# Mutating a nanobody against a DUF1659 domain-containing protein

The target was a DUF1659 domain-containing protein from Eubacteriales.

Target sequence: MPVVASAKDTVMVVTYQIGLTAQGSPKLSQHSFPNVKSTSSDQDVYDVAAALYGLQDYPLISVRRDNRVDLTQ

Starting nanobody, numbered sequentially rather than by an antibody scheme: QWQLVESGGGLVQAGGSLRLSCTASGFTVSSNPMGWYRQTAGNEREWVAWILTDGYTLYADSVKGRFTISRDNAKNTVYLQMNSLKPEDTAVYYCAALLKGEGEPTPSLYWGQGTPVTVSS

Modelled complex:
């Protein structure tokens, strides 16, 4: 039987800087937003992520989109 | 010209519910990310909820499970249903839109005038 791919979850992972370590290196934090639709545009995801933390003076470091797919017969 | 008009704020006892409305003009709510922020005296505005163009919603941890953002595209209106309200939810609530202004490379946040919500203990 042929293998069928089905999209499951997309997770948006936002990394931002919350300060400095005692050694002066960036101190980072992450927040994950599960259940993002696989059809959500990358632009909307990025623009909203930037807006979430811009007013709190936490520099945005990265936005990552993790797509999960099941393979079954 | 873009406008955002909030309504539905007021005084409510802890444990109660309120529904905020935000009617947009000059742009469509289905074509732009829409959200809600809130602000207490002496503090910066903090995000509460967002709805993306495809209908995906996200919430601040402090309101998850209690607040629901939704929209009615026919009325060009966004809602915030607030349940199980706590005194900590007392704030001025602002409707927000991410809109790209003329000549700008990225969208900016645009705000309504805000609607005050007071939750008494």
């Amino acid at each position: 039987m042929p293998v069928v791919a089905s999209a499951k979850d997309t997770v948006m992972v936002v990394t931002y800087q919350i300060g400095l370590t005692a050694q002066g290196s960036p101190k980072l934090s992450q927040h994950s937003f599960p259940n993002v639709k696989s059809t959500s545009s990358d632009q909307d995801v990025y623009d909203v992520a930037a807006a979430l933390y811009g007013l709190q003076d936490y520099p945005l470091i990265s936005v990552r989109r993790d797509n999960r797919v099941d393979l079954t017969q | 010209q873009w406008q955002l008009v909030e309504s539905g704020g007021g005084l409510v006892q802890a444990g109660g519910s309120l529904r905020l409305s935000c009617t947009a003009s000059g742009f469509t709510v289905s074509s732009n990310p829409m959200g809600w922020y809130r602000q207490t005296a002496g503090n910066e505005r903090e995000w509460v909820a967002w709805i993306l163009t495809d209908g995906y919603t996200l919430y601040a941890d402090s309101v998850k499970g209690r607040f629901t953002i939704s929209r009615d595209n026919a009325k060009n209106t966004v809602y915030l249903q607030m349940n199980s309200l706590k005194p900590e939810d007392t704030a001025v609530y602002y409707c927000a839109a991410l809109l790209k202004g003329e000549g700008e490379p990225t969208p900016s946040l645009y705000w309504g005038q805000g609607t005050p919500v007071t939750v008494s203990s």

Binding was never measured, and every structure and outcome described here is a computed prediction.

## Step 1: L52F

For the L52F variant, predicted binding to the target improved greatly. In the binder's second complementarity-determining region (CDR2), Leu52 had rested against target Val48 alone. Phenylalanine kept that contact and also reached target Ser40, Asp44 and Val45, while binder Trp50 picked up target Ala51. The larger, flat ring probably filled space along the target helix that leucine had left open. The mutation was carried forward.

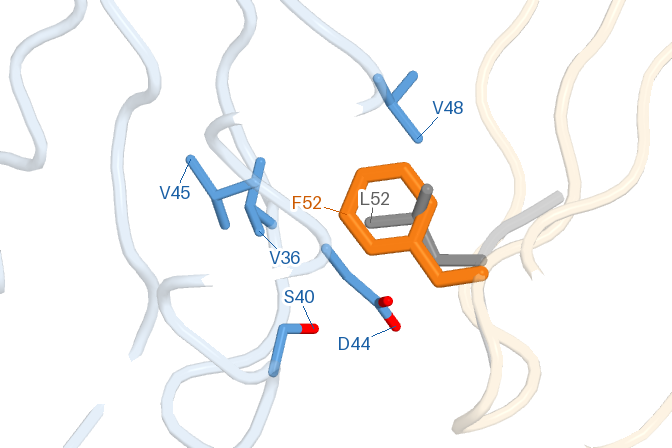
L52F beside target Ser40, Asp44, Val45 and Val48, with the old side chain in gray, the new one in orange and target residues in blue. Each close-up shows one of several predicted models, with close polar atoms joined by dashes; the text goes by what most predictions agree on, which may be fewer bonds.

## Step 2: Y56R

With Y56R, the modelled strength of binding shrank sharply. Tyr56 in CDR2 had hydrogen-bonded to the backbone of target Pro34 and lain along target Asn35, Val36 and Lys37. The variant could not be placed reliably, so its contacts were unknown. Losing the ring while bringing a positive charge near target Lys37 was a plausible cause. The L52F variant remained the best design so far.

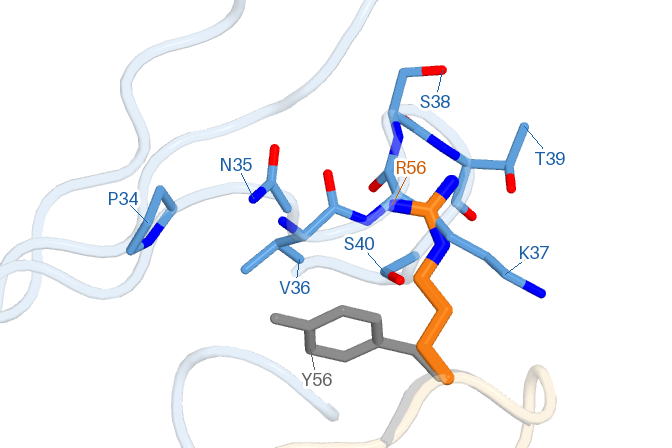
Y56R superimposed on the earlier design's pose, with target Pro34 through Ser40.

## Step 3: G55E, Y56S and K100R

The variant combining G55E, Y56S and K100R was set against the best design so far, and its predicted binding was superior. In CDR2, Ser56 gave up tyrosine's bond to target Pro34 but still touched target Val36, and it formed hydrogen bonds to target Ser40 and the backbone of target Lys37. A short hydroxyl side chain can sit close to such a loop. Binder Glu55, like the glycine before it, only grazed target Lys37.

In CDR3, Lys100 had made no lasting contact, whereas Arg100 lay against target Gln43 and formed a salt bridge with target Asp47. Elsewhere, binder Asp54 gained a hydrogen bond to target Thr39 and no longer sat near the like charge of target Asp44. This step alone could not divide the credit, and all three mutations were carried forward.

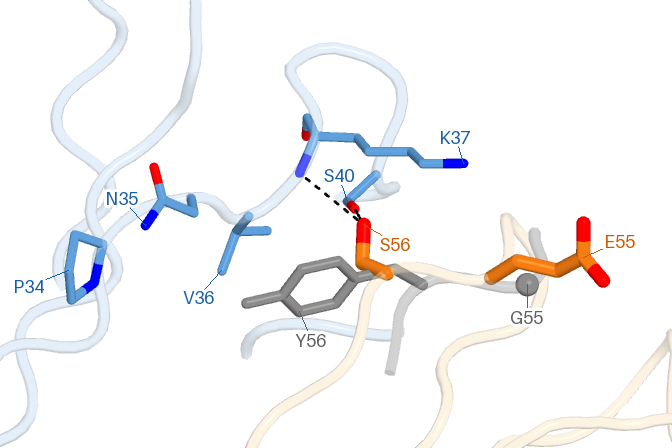
Y56S and G55E with target Pro34, Val36, Lys37 and Ser40.

## Step 4: T53H

Predicted affinity for the T53H variant went down. Thr53 in CDR2 had pressed against target Asp44 and hydrogen-bonded to it through both backbone and side chain. Histidine made the same kinds of contact, so the contacts did not explain the decline. Threonine was retained.

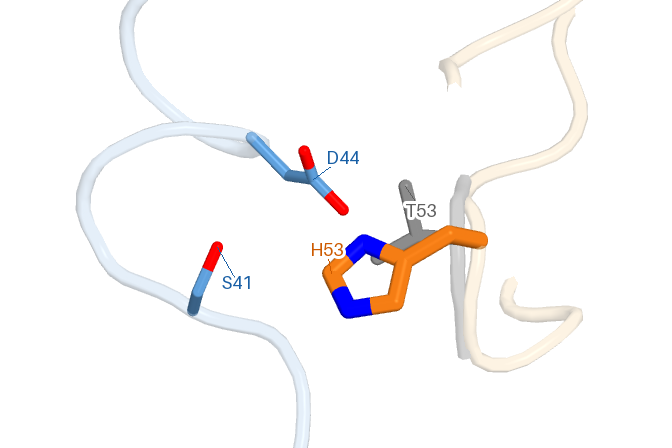
T53H with target Ser41 and Asp44.

## Step 5: F52V, L58Y and R100N

For the variant carrying F52V, L58Y and R100N, binding was predicted to deteriorate severely. No dependable complex emerged. Valine offered much less surface than binder Phe52, and asparagine could not reproduce the salt bridge of binder Arg100. Tyrosine added bulk and a hydroxyl where Leu58 in CDR2 had met the hydrophobic target residues Met12, Phe33 and Leu52. Any of these changes could have contributed, and none was kept.

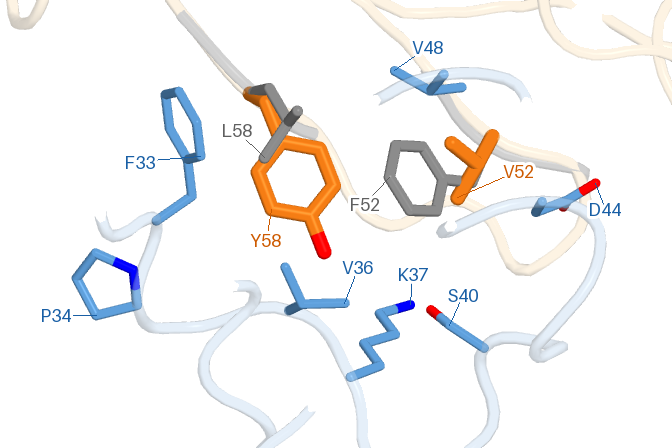
L58Y and F52V overlaid on the earlier pose, near target Phe33, Val36, Asp44 and Val48.

## Step 6: E55Q

With E55Q, the computed strength of binding persisted at about the same level. Both glutamate and glutamine at this CDR2 position merely brushed target Lys37, and the result suggested that attraction between the opposite charges mattered little. Binder Glu55 stayed.

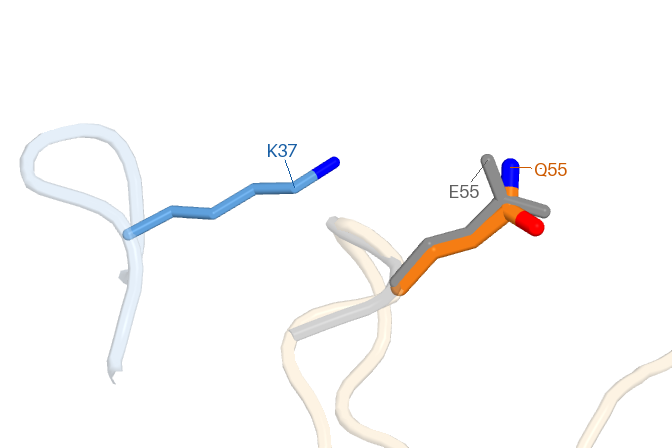
E55Q beside target Lys37.

## Step 7: L58G

Compared with the best design so far, the L58G variant was far inferior in predicted binding. Glycine had no side chain to replace leucine's contacts with target Met12, Phe33 and Leu52, and the binder's position became uncertain. Leaving this hydrophobic patch uncovered was a likely cause, although glycine may also have loosened the CDR2 backbone. The mutation was discarded.

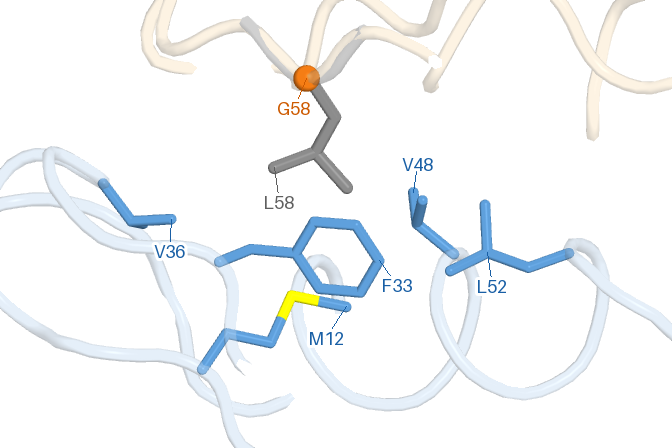
L58G mapped onto the earlier pose, with target Met12, Phe33 and Leu52.

## Step 8: F52R, S56P and L98Y

Predicted affinity went down steeply when F52R, S56P and L98Y were combined. With no trustworthy arrangement of the chains, the reasons could only be inferred. Arginine brought a charge to where binder Phe52 had met target Val45 and Val48, and proline lacked the hydrogen-bond donors of binder Ser56. Tyrosine needed more room than Leu98 in CDR3, which had fitted against target Asp47, Val48 and Ala51. The set was dropped.

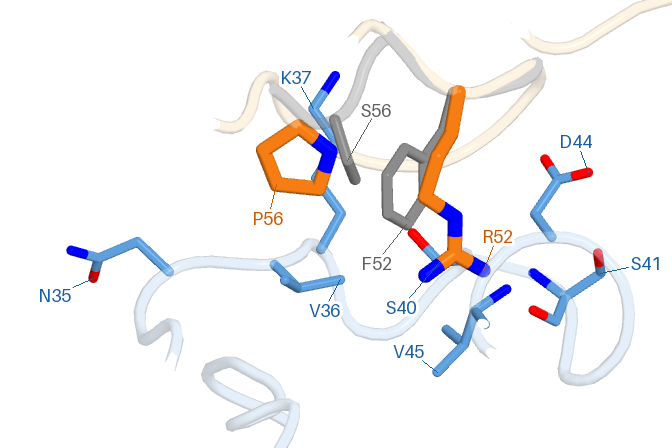
F52R and S56P placed on the earlier pose, with target Val36, Lys37, Ser40, Asp44 and Val45.

## Step 9: F52Y, D54S and P107E

For the F52Y, D54S and P107E variant, modelled binding deteriorated markedly, and no clear binding mode remained. Tyrosine added a hydroxyl to the ring at binder position 52, in partly nonpolar surroundings. Serine shortened binder Asp54, which had hydrogen-bonded to target Lys37, Thr39 and Ser40. In CDR3, glutamate replaced a proline that had touched target Asp47, possibly causing repulsion. These effects could not be separated, and none of the mutations was adopted.

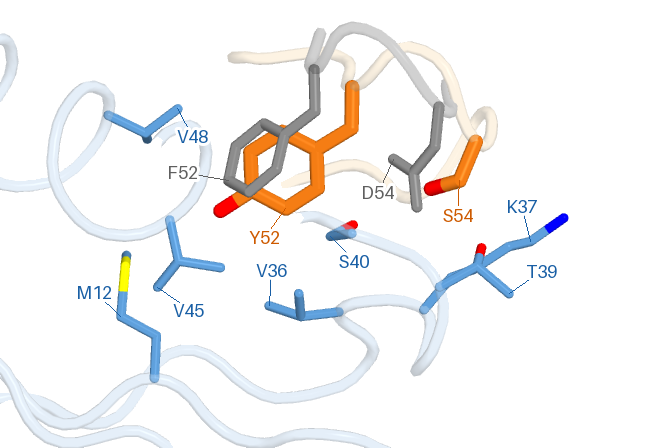
F52Y and D54S with target Met12, Lys37, Thr39, Ser40 and Val48.

## Step 10: D54H, S56D and L109F

The expected strength of binding shrank greatly with D54H, S56D and L109F. Two of the mutations altered the CDR2 residues that had bonded to the target loop from Lys37 to Ser40. The third enlarged Leu109 in CDR3, which had sat against target Ala51. Either a mismatch with the loop or crowding at the helix was possible, but the predicted complex was too uncertain to tell. The variant was set aside.

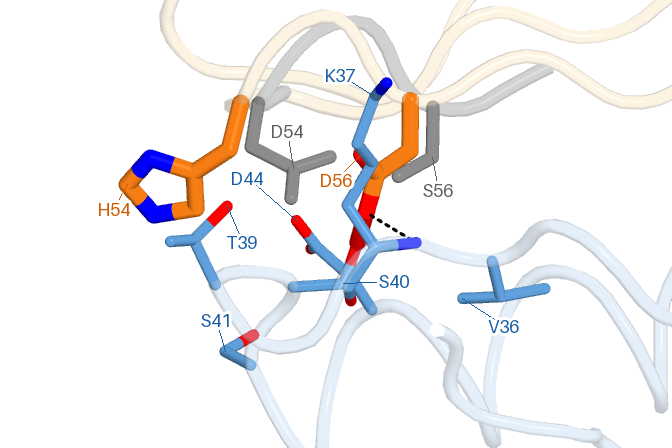
D54H and S56D with target Val36, Lys37, Thr39, Ser40 and Asp44.

## Step 11: F52L, E55G and S56W

Set against the best design so far, the F52L, E55G and S56W variant showed much weaker predicted binding, with no reliable placement on the target. Binder positions 52 and 55 had returned to their starting residues, giving up the phenylalanine favored in step 1. Because the starting design had formed an interface with those same residues, tryptophan may have done further harm by crowding the target loop where binder Ser56 had bonded. Nothing was carried forward.

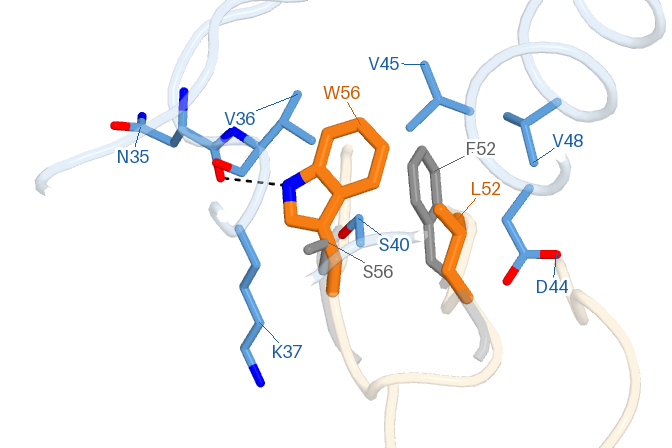
S56W and F52L with target Val36, Lys37, Ser40 and Val48.

## Step 12: D54P

Predicted affinity for the D54P variant stayed about the same. Proline still touched target Lys37 and Ser40 but made none of aspartate's hydrogen bonds. Next to it, binder Thr53 lost its contacts with target Asp44 and formed a backbone hydrogen bond to target Ser40. That new bond, or a stiffer CDR2 loop, may have offset the losses. Binder Asp54 was kept, although its hydrogen bonds appeared replaceable.

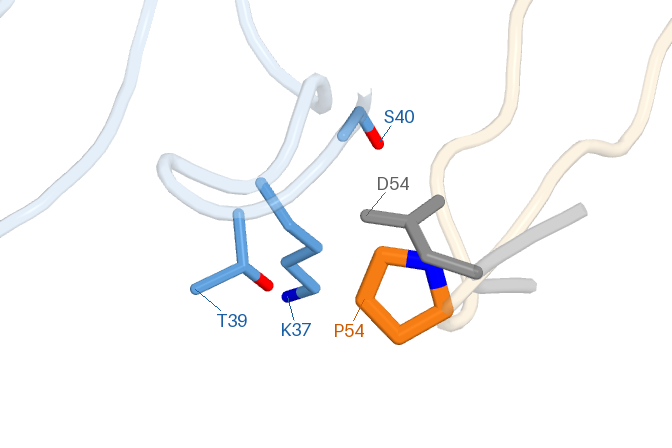
D54P with target Lys37, Thr39 and Ser40.

## Step 13: F52K

For the F52K variant, binding was expected to deteriorate drastically. Binder Phe52 had nestled among target Ser40, Asp44, Val45 and Val48, whereas lysine gave no convincing complex. Although target Asp44 offered an opposite charge, a flexible, charged chain was probably a poor substitute for a ring against the two valines. Phenylalanine was retained.

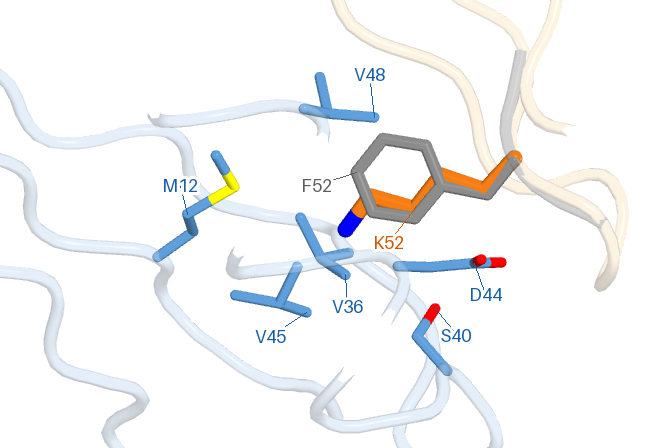
F52K superimposed on the earlier pose, among target Ser40, Asp44, Val45 and Val48.

## Step 14: D54Y, E55W and R100L

With D54Y, E55W and R100L, the computed strength of binding fell by a wide margin, and the interface could not be defined. Two large aromatic residues entered CDR2 beside target Lys37, while leucine in CDR3 removed the charge that had paired with target Asp47. Crowding at the polar target loop was one possible explanation, but no mutation was tested alone. All three were discarded.

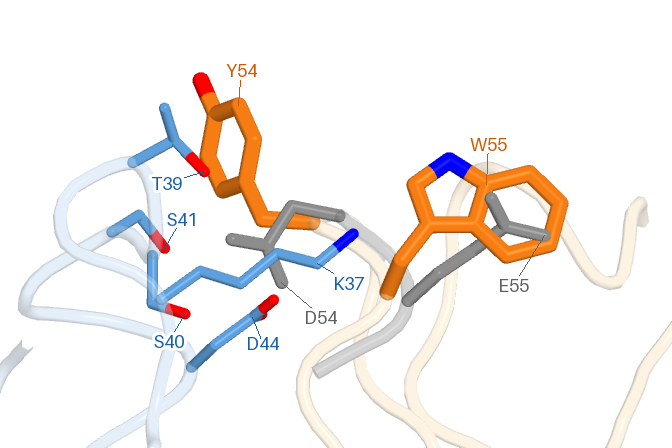
D54Y and E55W overlaid on the earlier pose, with target Lys37, Thr39 and Ser40.

## Step 15: F52P, T53Y and P107H

The F52P, T53Y and P107H variant was far inferior to the best design so far in modelled binding, and its orientation was unresolved. Proline removed the ring of binder Phe52, tyrosine enlarged the residue bonded to target Asp44, and histidine replaced the proline against target Asp47. All three positions faced the same target helix, so the fit may have suffered in several places. The variant was not retained.

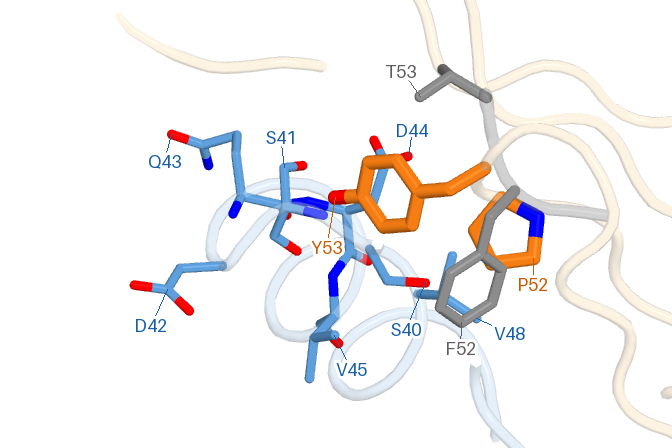
T53Y and F52P mapped onto the earlier pose, with target Ser40 through Val45 and Val48.

## Step 16: L98Y

Predicted affinity went down sharply for L98Y alone. Leu98 in CDR3 had touched target Asp47, Val48 and Ala51, and tyrosine exchanged the Val48 contact for one with target Ala50. Binder Leu58 also lost target Met12 and Leu52, and binder Arg45 lost a backbone hydrogen bond to target Gln56. New contacts from binder Trp50 and Leu109 did not compensate. The larger ring seemed to have shifted the binder on the helix, and leucine was kept.

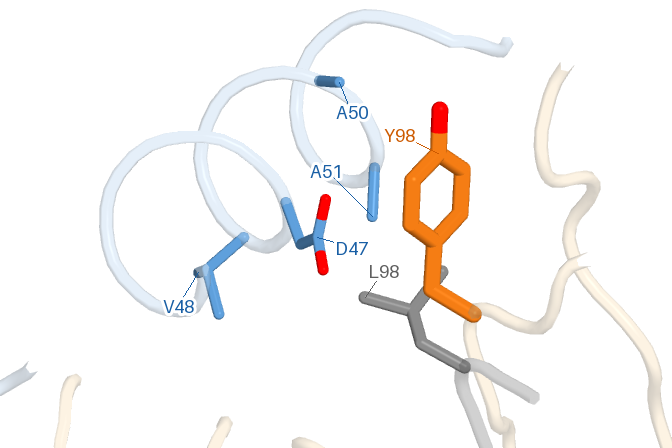
L98Y with target Asp47, Val48, Ala50 and Ala51.

## Step 17: L58I

For the L58I variant, predicted binding improved. Isoleucine in CDR2 kept leucine's contacts with target Phe33 and Leu52 but released target Met12, which binder Phe52 now reached in place of target Ser40. Framework Trp47 gained both close contact and a hydrogen bond with target Tyr53, while binder Asp54 lost its backbone bond to target Lys37. Moving the side chain's branch nearer the backbone apparently let the neighboring aromatic residues settle more favorably. The mutation was carried forward.

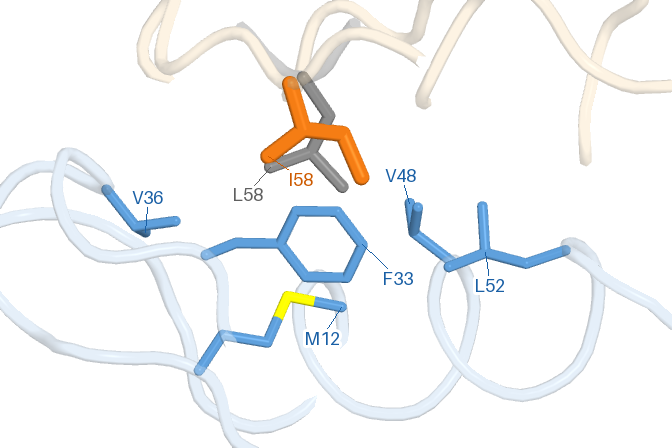
L58I with target Met12, Phe33 and Leu52.

## Step 18: R100K

With R100K, the modelled strength of binding persisted essentially unchanged. Lysine, the original CDR3 residue, lost arginine's contact with target Gln43 and its salt bridge with target Asp47. Salt bridges often contribute little when water competes for both charges. The result suggested that the gain in step 3 had come mainly from the CDR2 mutations. Binder Arg100 remained.

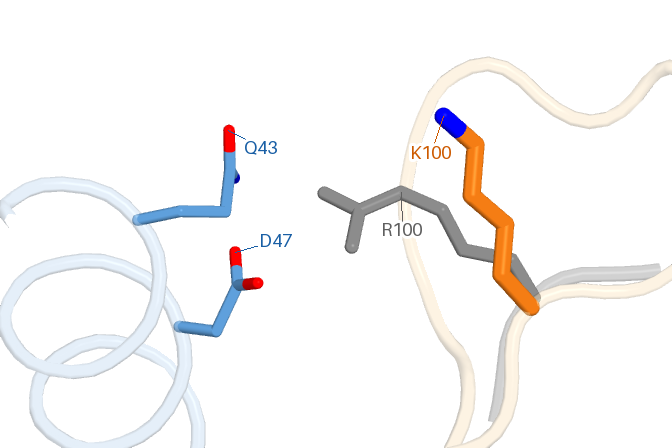
R100K with target Gln43 and Asp47.

## The design with L52F, G55E, Y56S, L58I and K100R

The best design overall came from step 17. It carried these five mutations, had a confidently modelled interface and was predicted to bind far better than the starting nanobody.

Final sequence: QWQLVESGGGLVQAGGSLRLSCTASGFTVSSNPMGWYRQTAGNEREWVAWIFTDESTIYADSVKGRFTISRDNAKNTVYLQMNSLKPEDTAVYYCAALLRGEGEPTPSLYWGQGTPVTVSS

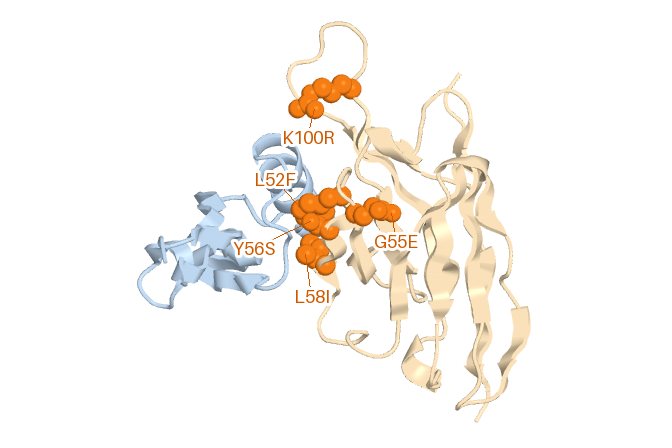
The whole final complex, with the target in pale blue, the binder in pale orange and the side chains that differ from the start as orange spheres.

## What the predictions favored

The predictions favored a closely fitted hydrophobic surface against the target helix bearing Val45, Val48, Ala51 and Leu52, and against nearby target Met12 and Phe33. Single mutations supported phenylalanine at binder position 52, a branched aliphatic residue at 58, preferably isoleucine, and leucine over tyrosine at 98. Binder Pro33, Tyr37, Arg45, Trp47, Trp50, Pro107, Leu109 and Trp111 also lined the interface, although none was tested alone.

At the polar edge, threonine was favored over histidine at binder position 53, facing target Asp44. Serine at binder position 56 appeared to suit the target loop, though its effect was never isolated. The binder's charged residues seemed less important, since D54P, E55Q and R100K each left predicted affinity about the same.

The changes to avoid, according to the predictions, were lysine at binder position 52, arginine at 56, glycine at 58 and tyrosine at 98. Aromatic replacements at binder positions 54 to 56 also fared poorly, although they were tried only alongside other mutations.